User: A loop phenylalanine of the target, protein CTLA-2-beta-like, lies against both the framework and CDR3 of this nanobody. What surrounds it?

The target: MASASPSPDPSLDAEWQEWKRKYEKTYSQDEEGHRRMVWEENKKKIEEHNAEYEQGMASFCMGLNEFSDLPE

The starting nanobody: EVQLQASGGGFVQPGGSLRLSCAASGSGFSSYMIGWFRQAPGKEREFVSAISRSGSGGSYYADSVKGRFTISRDNSKNTVYLQMNSLRAEDTATYYCAPVRTYIYEGEPQYWGQGTQVTVSS

Co-folded model of the target and the binder:
């Protein structure tokens, strides 16, 4: 089986469009799918961190920024 | 924490080239994505280019510099480079390098070091 990539989560479509509008993102057809998946991955990491923050185990909340569609 | 110092700026004619260096001290250089930013007088600081931690994960460019600027890094020398070709008057700015993250910490202060001046003029 070829590598399995997660499908985009449709419940995030509205937030994705708003994030793109906020940071003026324009992608080619071939590029957008990859950038969306990276963005979802980064958003998941942010949510996991913020759960730790709510439990008192982290000092700061995290949020998305204009680079959240980039792999590190 | 990594500490970054930009250098290599100067005066150049339109169409000319410069190579900027971003040298790191402190710990963990290879653990950071590094970016170049610039600020012209009276304008807001803007993103120019960024490079992944290893360099092979990708390089990213603002539309205004694509095809003219090339970012690279040498982790053995703790240095990131910005090769600037086909320079134009609108590239005149102070250039800064900084760690780039794919998230923000709420309430964390933003620190910018000294930049290096690039002046493109005939």

Model: That is Phe67, numbering each chain sequentially. It belongs to a stretch from Phe60 to Glu72, whose backbone hydrogen-bonds with CDR3, beside a helix carrying Ile46. Every structure and outcome here reflects a model's prediction of the interface, with no laboratory measurement behind it.

User: With the starting design as the incumbent, what does E106L do?

Model: Glu106 in CDR3 makes a backbone-to-backbone hydrogen bond with the target's Cys61. The substitution is predicted to be neutral, so the incumbent stays. Leucine keeps that bond and adds contact with Cys61 and Met62, suggesting that the backbone matters more here than the side chain.

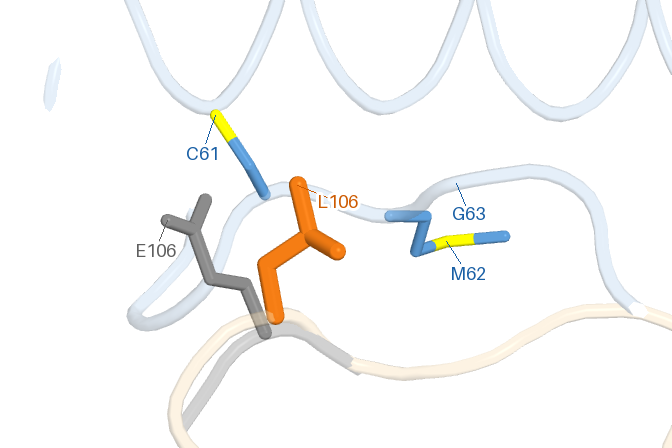
E106L beside the target's Cys61, Met62 and Gly63, with the old side chain gray, the new one orange and target residues blue. The close-ups each come from a single predicted structure, whose polar contacts are dashed; the text follows the consensus of the predictions, so the two can differ.

User: What about R53M in CDR2?

Model: Arg53 rests against the target's Glu72. Replacing it is predicted to be harmless, though not enough to displace the incumbent. Methionine also reaches Glu72, while the binder's Ile104 loses contact with the target's Asn65. Arginine's charge seems dispensable at this stage.

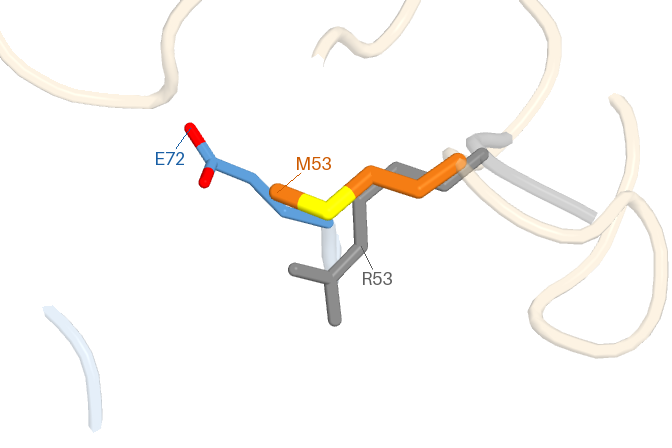
R53M next to the target's Glu72.

User: And R53Y together with Y103L?

Model: Besides Arg53, this replaces Tyr103 in CDR3, which lies against the target's Ile46 and Met62 and hydrogen-bonds through its backbone to Asn65. Predicted affinity decreases sharply. The mutant has no reliable pose, so neither substitution can be singled out.

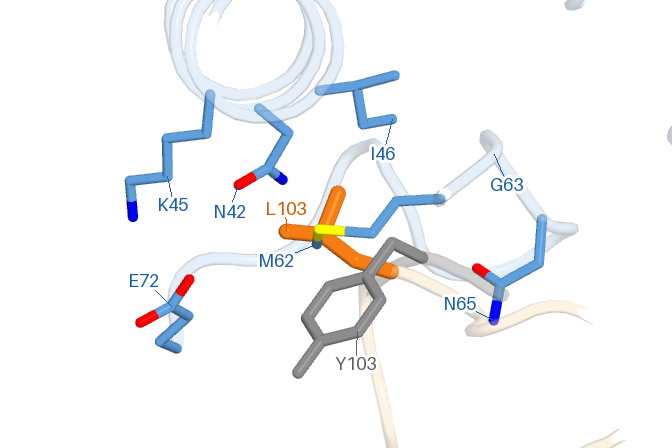
Y103L among the target's Ile46, Met62 and Asn65.

User: How does S52T with G107L fare?

Model: The binder's Ser52 only grazes the target's Glu72, and Gly107 has no lasting contact. The pair is predicted to be very damaging. Its placement is too uncertain to read contacts from, but even residues peripheral to the interface can apparently matter.

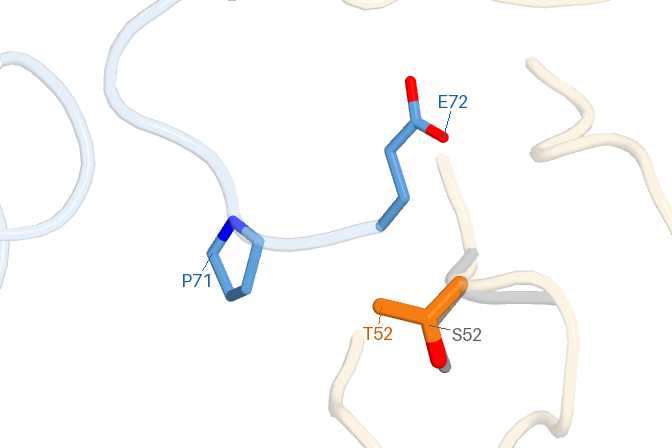
S52T laid onto the earlier design's pose, near the target's Pro71 and Glu72.

User: Suppose Y103L is paired with R53W.

Model: Again the binder gives up Arg53, by the target's Glu72, and Tyr103, by Ile46 and Met62. This mutant is predicted to bind far more weakly, and no dependable pose emerges. Both such pairs combine Leu103 with an aromatic at 53, so either feature could be responsible.

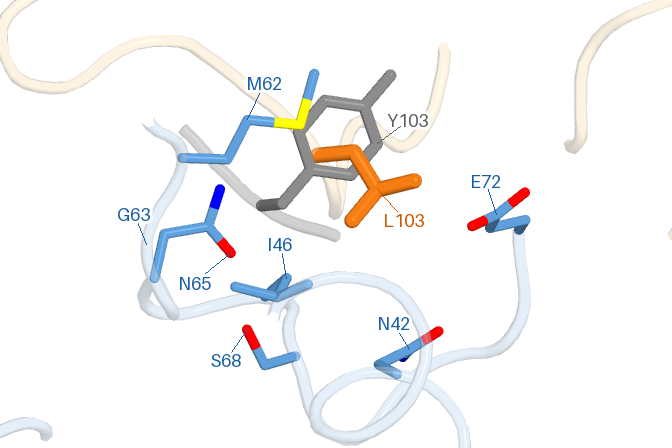
Y103L with the target's Ile46, Met62 and Asn65 nearby.

User: What does Y103S do on its own?

Model: It removes the ring that spans the target's Ile46 and Met62, and is predicted to be harmful. Serine still touches Ile46, but the Met62 contact and the backbone bond to Asn65 disappear. It is probably too short to bridge helix and loop.

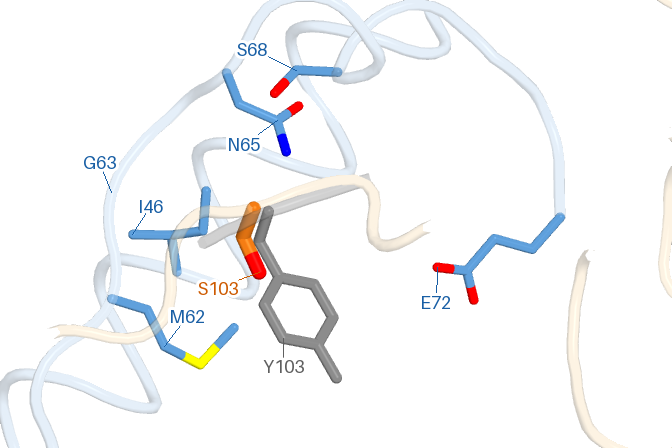
Y103S near the target's Ile46, Met62 and Asn65.

User: How about M33L with G107I?

Model: Met33 in CDR1 leans on the target's Leu70 and Glu72, whereas Gly107 has no regular partner. The combination is predicted to be strongly deleterious. With no trustworthy pose, the two effects cannot be separated.

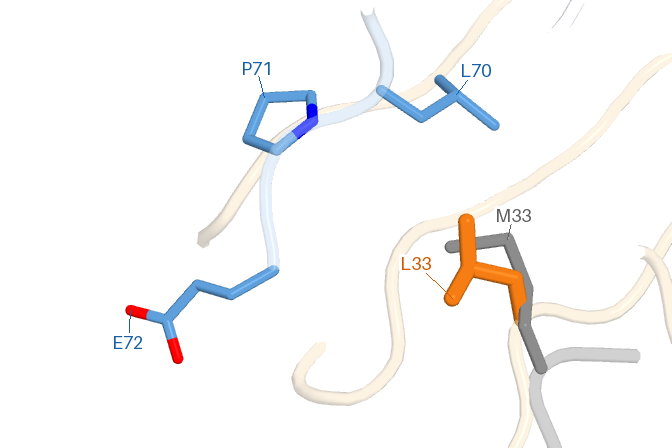
M33L by the target's Leu70, Pro71 and Glu72.

User: And G107F alone?

Model: Here only the binder's glycine changes, with no stable contact to lose. Predicted affinity decreases steeply. Phenylalanine finds no partner either, so contacts do not explain it. CDR3 may need glycine's backbone freedom, which would also fit both mutants carrying Leu107 or Ile107.

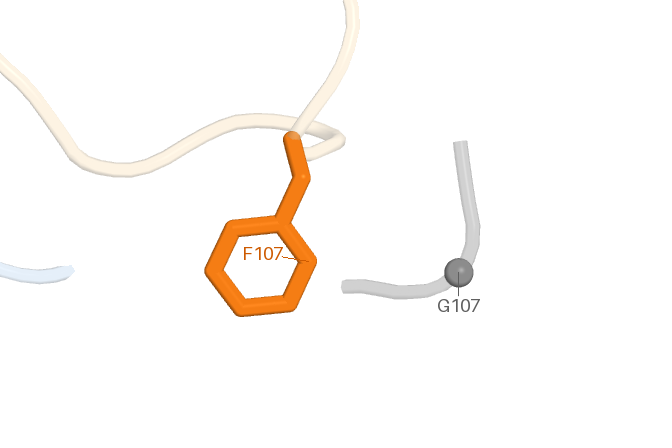
G107F, with the old binder laid onto the new pose and no target residue close enough to draw.

User: What happens with Y103R?

Model: Tyr103 contacts the target's Ile46, Met62 and Asn65. Arginine is predicted to be beneficial, and this mutant becomes the incumbent. It keeps Ile46 and Met62, reaches Lys45 and hydrogen-bonds to Asn42, although the bond to Asn65 goes. A long chain with a polar tip seems to suit this helix despite the like charge of Lys45. Elsewhere, the binder's Tyr60 gains a hydrogen bond to the target's Pro71 backbone, and Thr102 leaves Leu70.

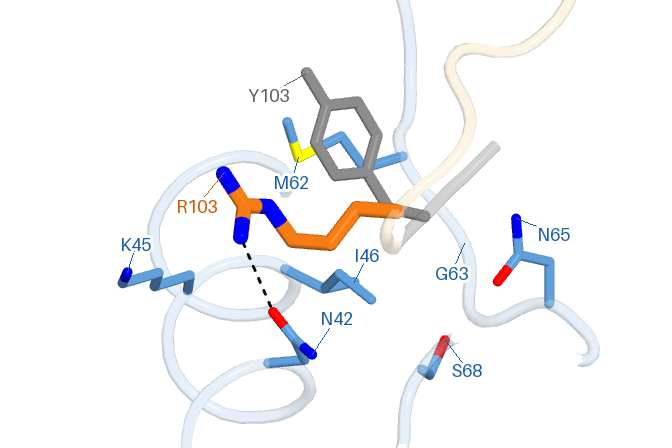
Y103R among the target's Asn42, Lys45, Ile46 and Met62.

User: On that background, what of G57S with T102V?

Model: The binder's Gly57 makes no consistent contact. Thr102 touches the target's Phe67, hydrogen-bonds to Glu72, and bonds through its backbone to Ser68. Predicted affinity increases, and both substitutions enter the incumbent. Valine loses the hydrogen bond to Glu72 but keeps the other contacts and adds Asn42, while Ser57 just brushes Glu72. The binder's Arg103 now forms a salt bridge with Glu72, perhaps because threonine no longer engages that acid. Neither substitution can be credited alone.

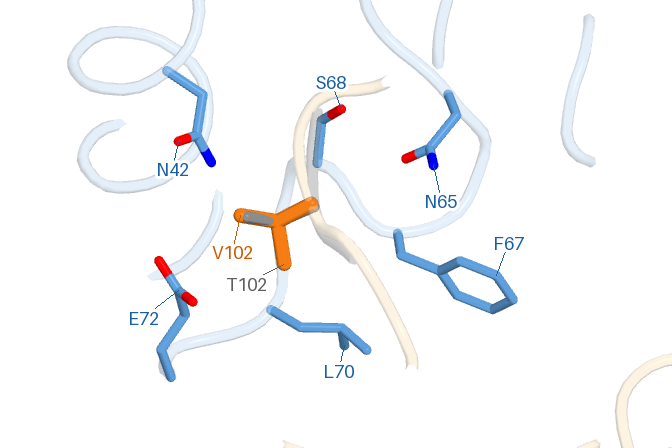
T102V near the target's Asn42, Phe67, Ser68 and Glu72.

User: Does I104H change anything?

Model: Ile104 pairs its backbone with the target's Gly63 and touches Asn65. Histidine is predicted to be tolerated without a gain, leaving the incumbent in place. Both interactions persist, though the binder's Met33 slips off Glu72. A backbone bond can plausibly accommodate quite different side chains.

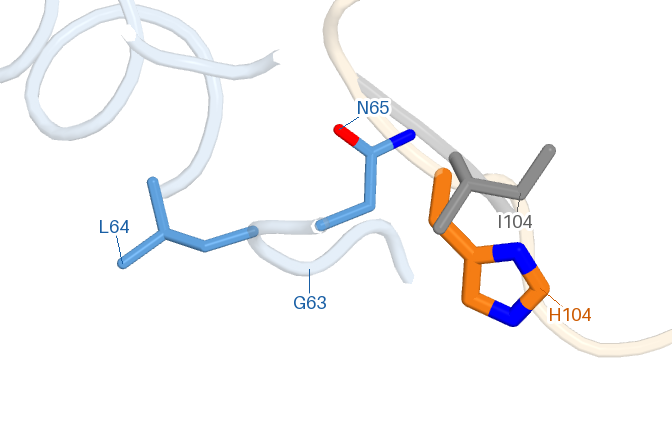
I104H alongside the target's Gly63, Leu64 and Asn65.

User: What about I104L with E106P?

Model: The binder's Ile104 and Glu106 make backbone bonds to the target's Gly63 and Cys61, respectively. This mutant is predicted to bind more weakly. Leucine keeps its bond and shifts its packing from Asn65 to Gly63. Proline still touches Cys61 but loses the hydrogen bond, and the binder's Met33 and Tyr105 lose Glu72 and His49. Proline's lack of an amide hydrogen is a likely cause, though it is not tested alone.

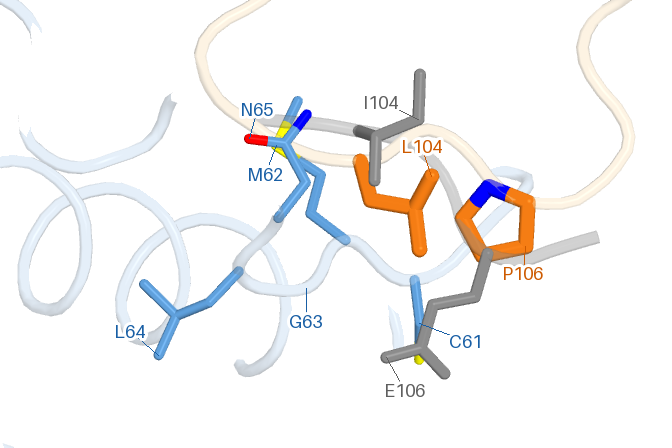
I104L and E106P along the target's Cys61, Met62, Gly63 and Asn65.

User: And I104L with Y105W?

Model: Ile104 sits by the target's Gly63 and Asn65, and Tyr105 covers His49, Phe60 and Met62. The pair is predicted to be advantageous and becomes the incumbent. Leucine again settles on Gly63, while tryptophan holds Phe60 and Met62 without His49. The binder's Glu108 gains contact with Phe60, and Val102 leaves Asn42. A broader ring may cover this hydrophobic patch better, but leucine could contribute too.

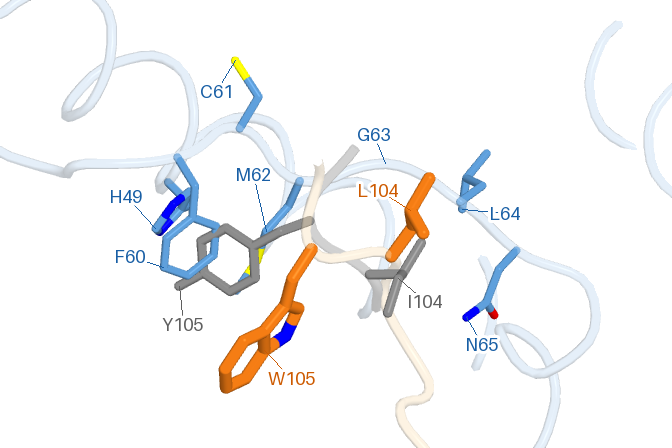
I104L and Y105W near the target's His49, Phe60, Met62 and Gly63.

User: How does V102I with L104I compare?

Model: Val102 lies against the target's Phe67 and Glu72, and Leu104 against Gly63. The substitutions are predicted to be very harmful. Both backbone bonds survive, Ile102 adds Asn42, Ile104 returns to Asn65, and the binder's Glu108 loses Phe60. These modest shifts hardly explain so large a drop. Crowding at 102 is possible but not isolated.

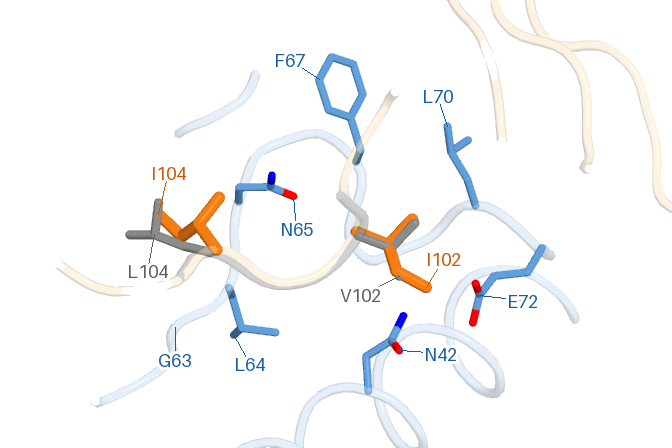
V102I and L104I beside the target's Asn42, Gly63, Asn65 and Phe67.

User: What if R103Y restores the tyrosine?

Model: Arg103 engages the target's Asn42, Lys45, Ile46, Met62 and Glu72. The reversal is predicted to be severely deleterious. Tyrosine keeps Ile46 and Met62 and recovers the backbone bond to Asn65, but loses the Asn42 hydrogen bond and the salt bridge. The binder's Arg53 and Tyr60 also lose their bonds to Glu72 and Pro71, suggesting that arginine helps hold the target's tail in place.

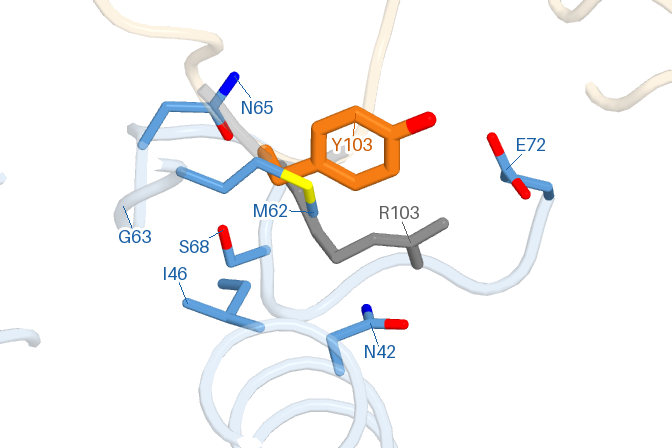
R103Y among the target's Asn42, Ile46, Met62, Asn65 and Glu72.

User: And M33T?

Model: In the incumbent, Met33 rests on the target's Leu70. Predicted affinity decreases greatly. Threonine only skims Pro71, the binder's Tyr60 loses its bond to that residue, and the bonding between Arg53 and Glu72 rearranges. Although the binder's Val102 picks up Leu70, methionine's long, unbranched chain probably supports the tail better.

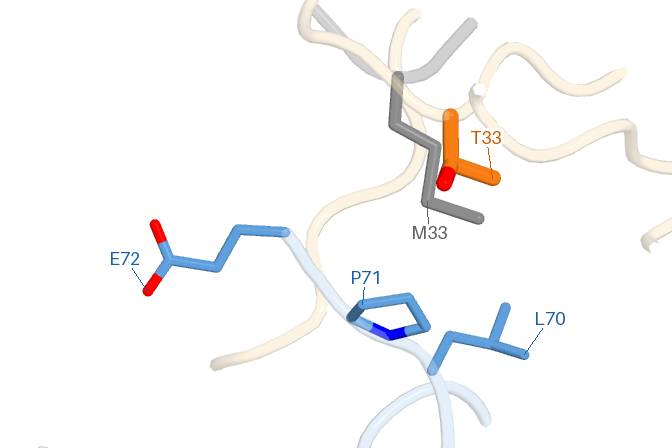
M33T near the target's Leu70, Pro71 and Glu72.

User: Which design comes out best overall?

Model: The one carrying G57S, T102V, Y103R, I104L and Y105W. It is predicted to bind far more tightly than the starting nanobody, with a confidently modelled interface.

Its sequence: EVQLQASGGGFVQPGGSLRLSCAASGSGFSSYMIGWFRQAPGKEREFVSAISRSGSSGSYYADSVKGRFTISRDNSKNTVYLQMNSLRAEDTATYYCAPVRVRLWEGEPQYWGQGTQVTVSS

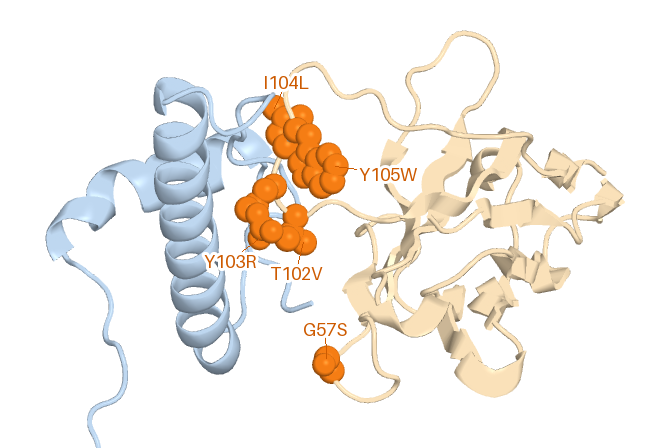
The whole final complex, with the target pale blue, the binder pale orange and side chains that differ from the start as orange spheres.

User: So what does this target want from a binder?

Model: The predictions favor a CDR3 whose backbone bonds to the target's Cys61, Gly63, Asn65 and Ser68, with the binder's Phe37, Phe47, Val100 and Val102 gathered around the target's Phe67. Arginine at binder position 103 is the best-supported choice, spanning Ile46 and Met62 and making polar contacts with Asn42 and Glu72. The binder's Met33 and Tyr60 support the tail at Leu70 and Pro71. Tryptophan at 105, over the target's Phe60 and Met62, is favored together with Leu104, just as Val102 is with Ser57.

Binder positions 53, 104 and 106 allow some variety. The predictions argue against shortening 33 or 103 and against replacing Gly107 with a bulky residue. Less certainly, since these appear only in pairs, they disfavor proline at 106, isoleucine at 102 and aromatics at 53.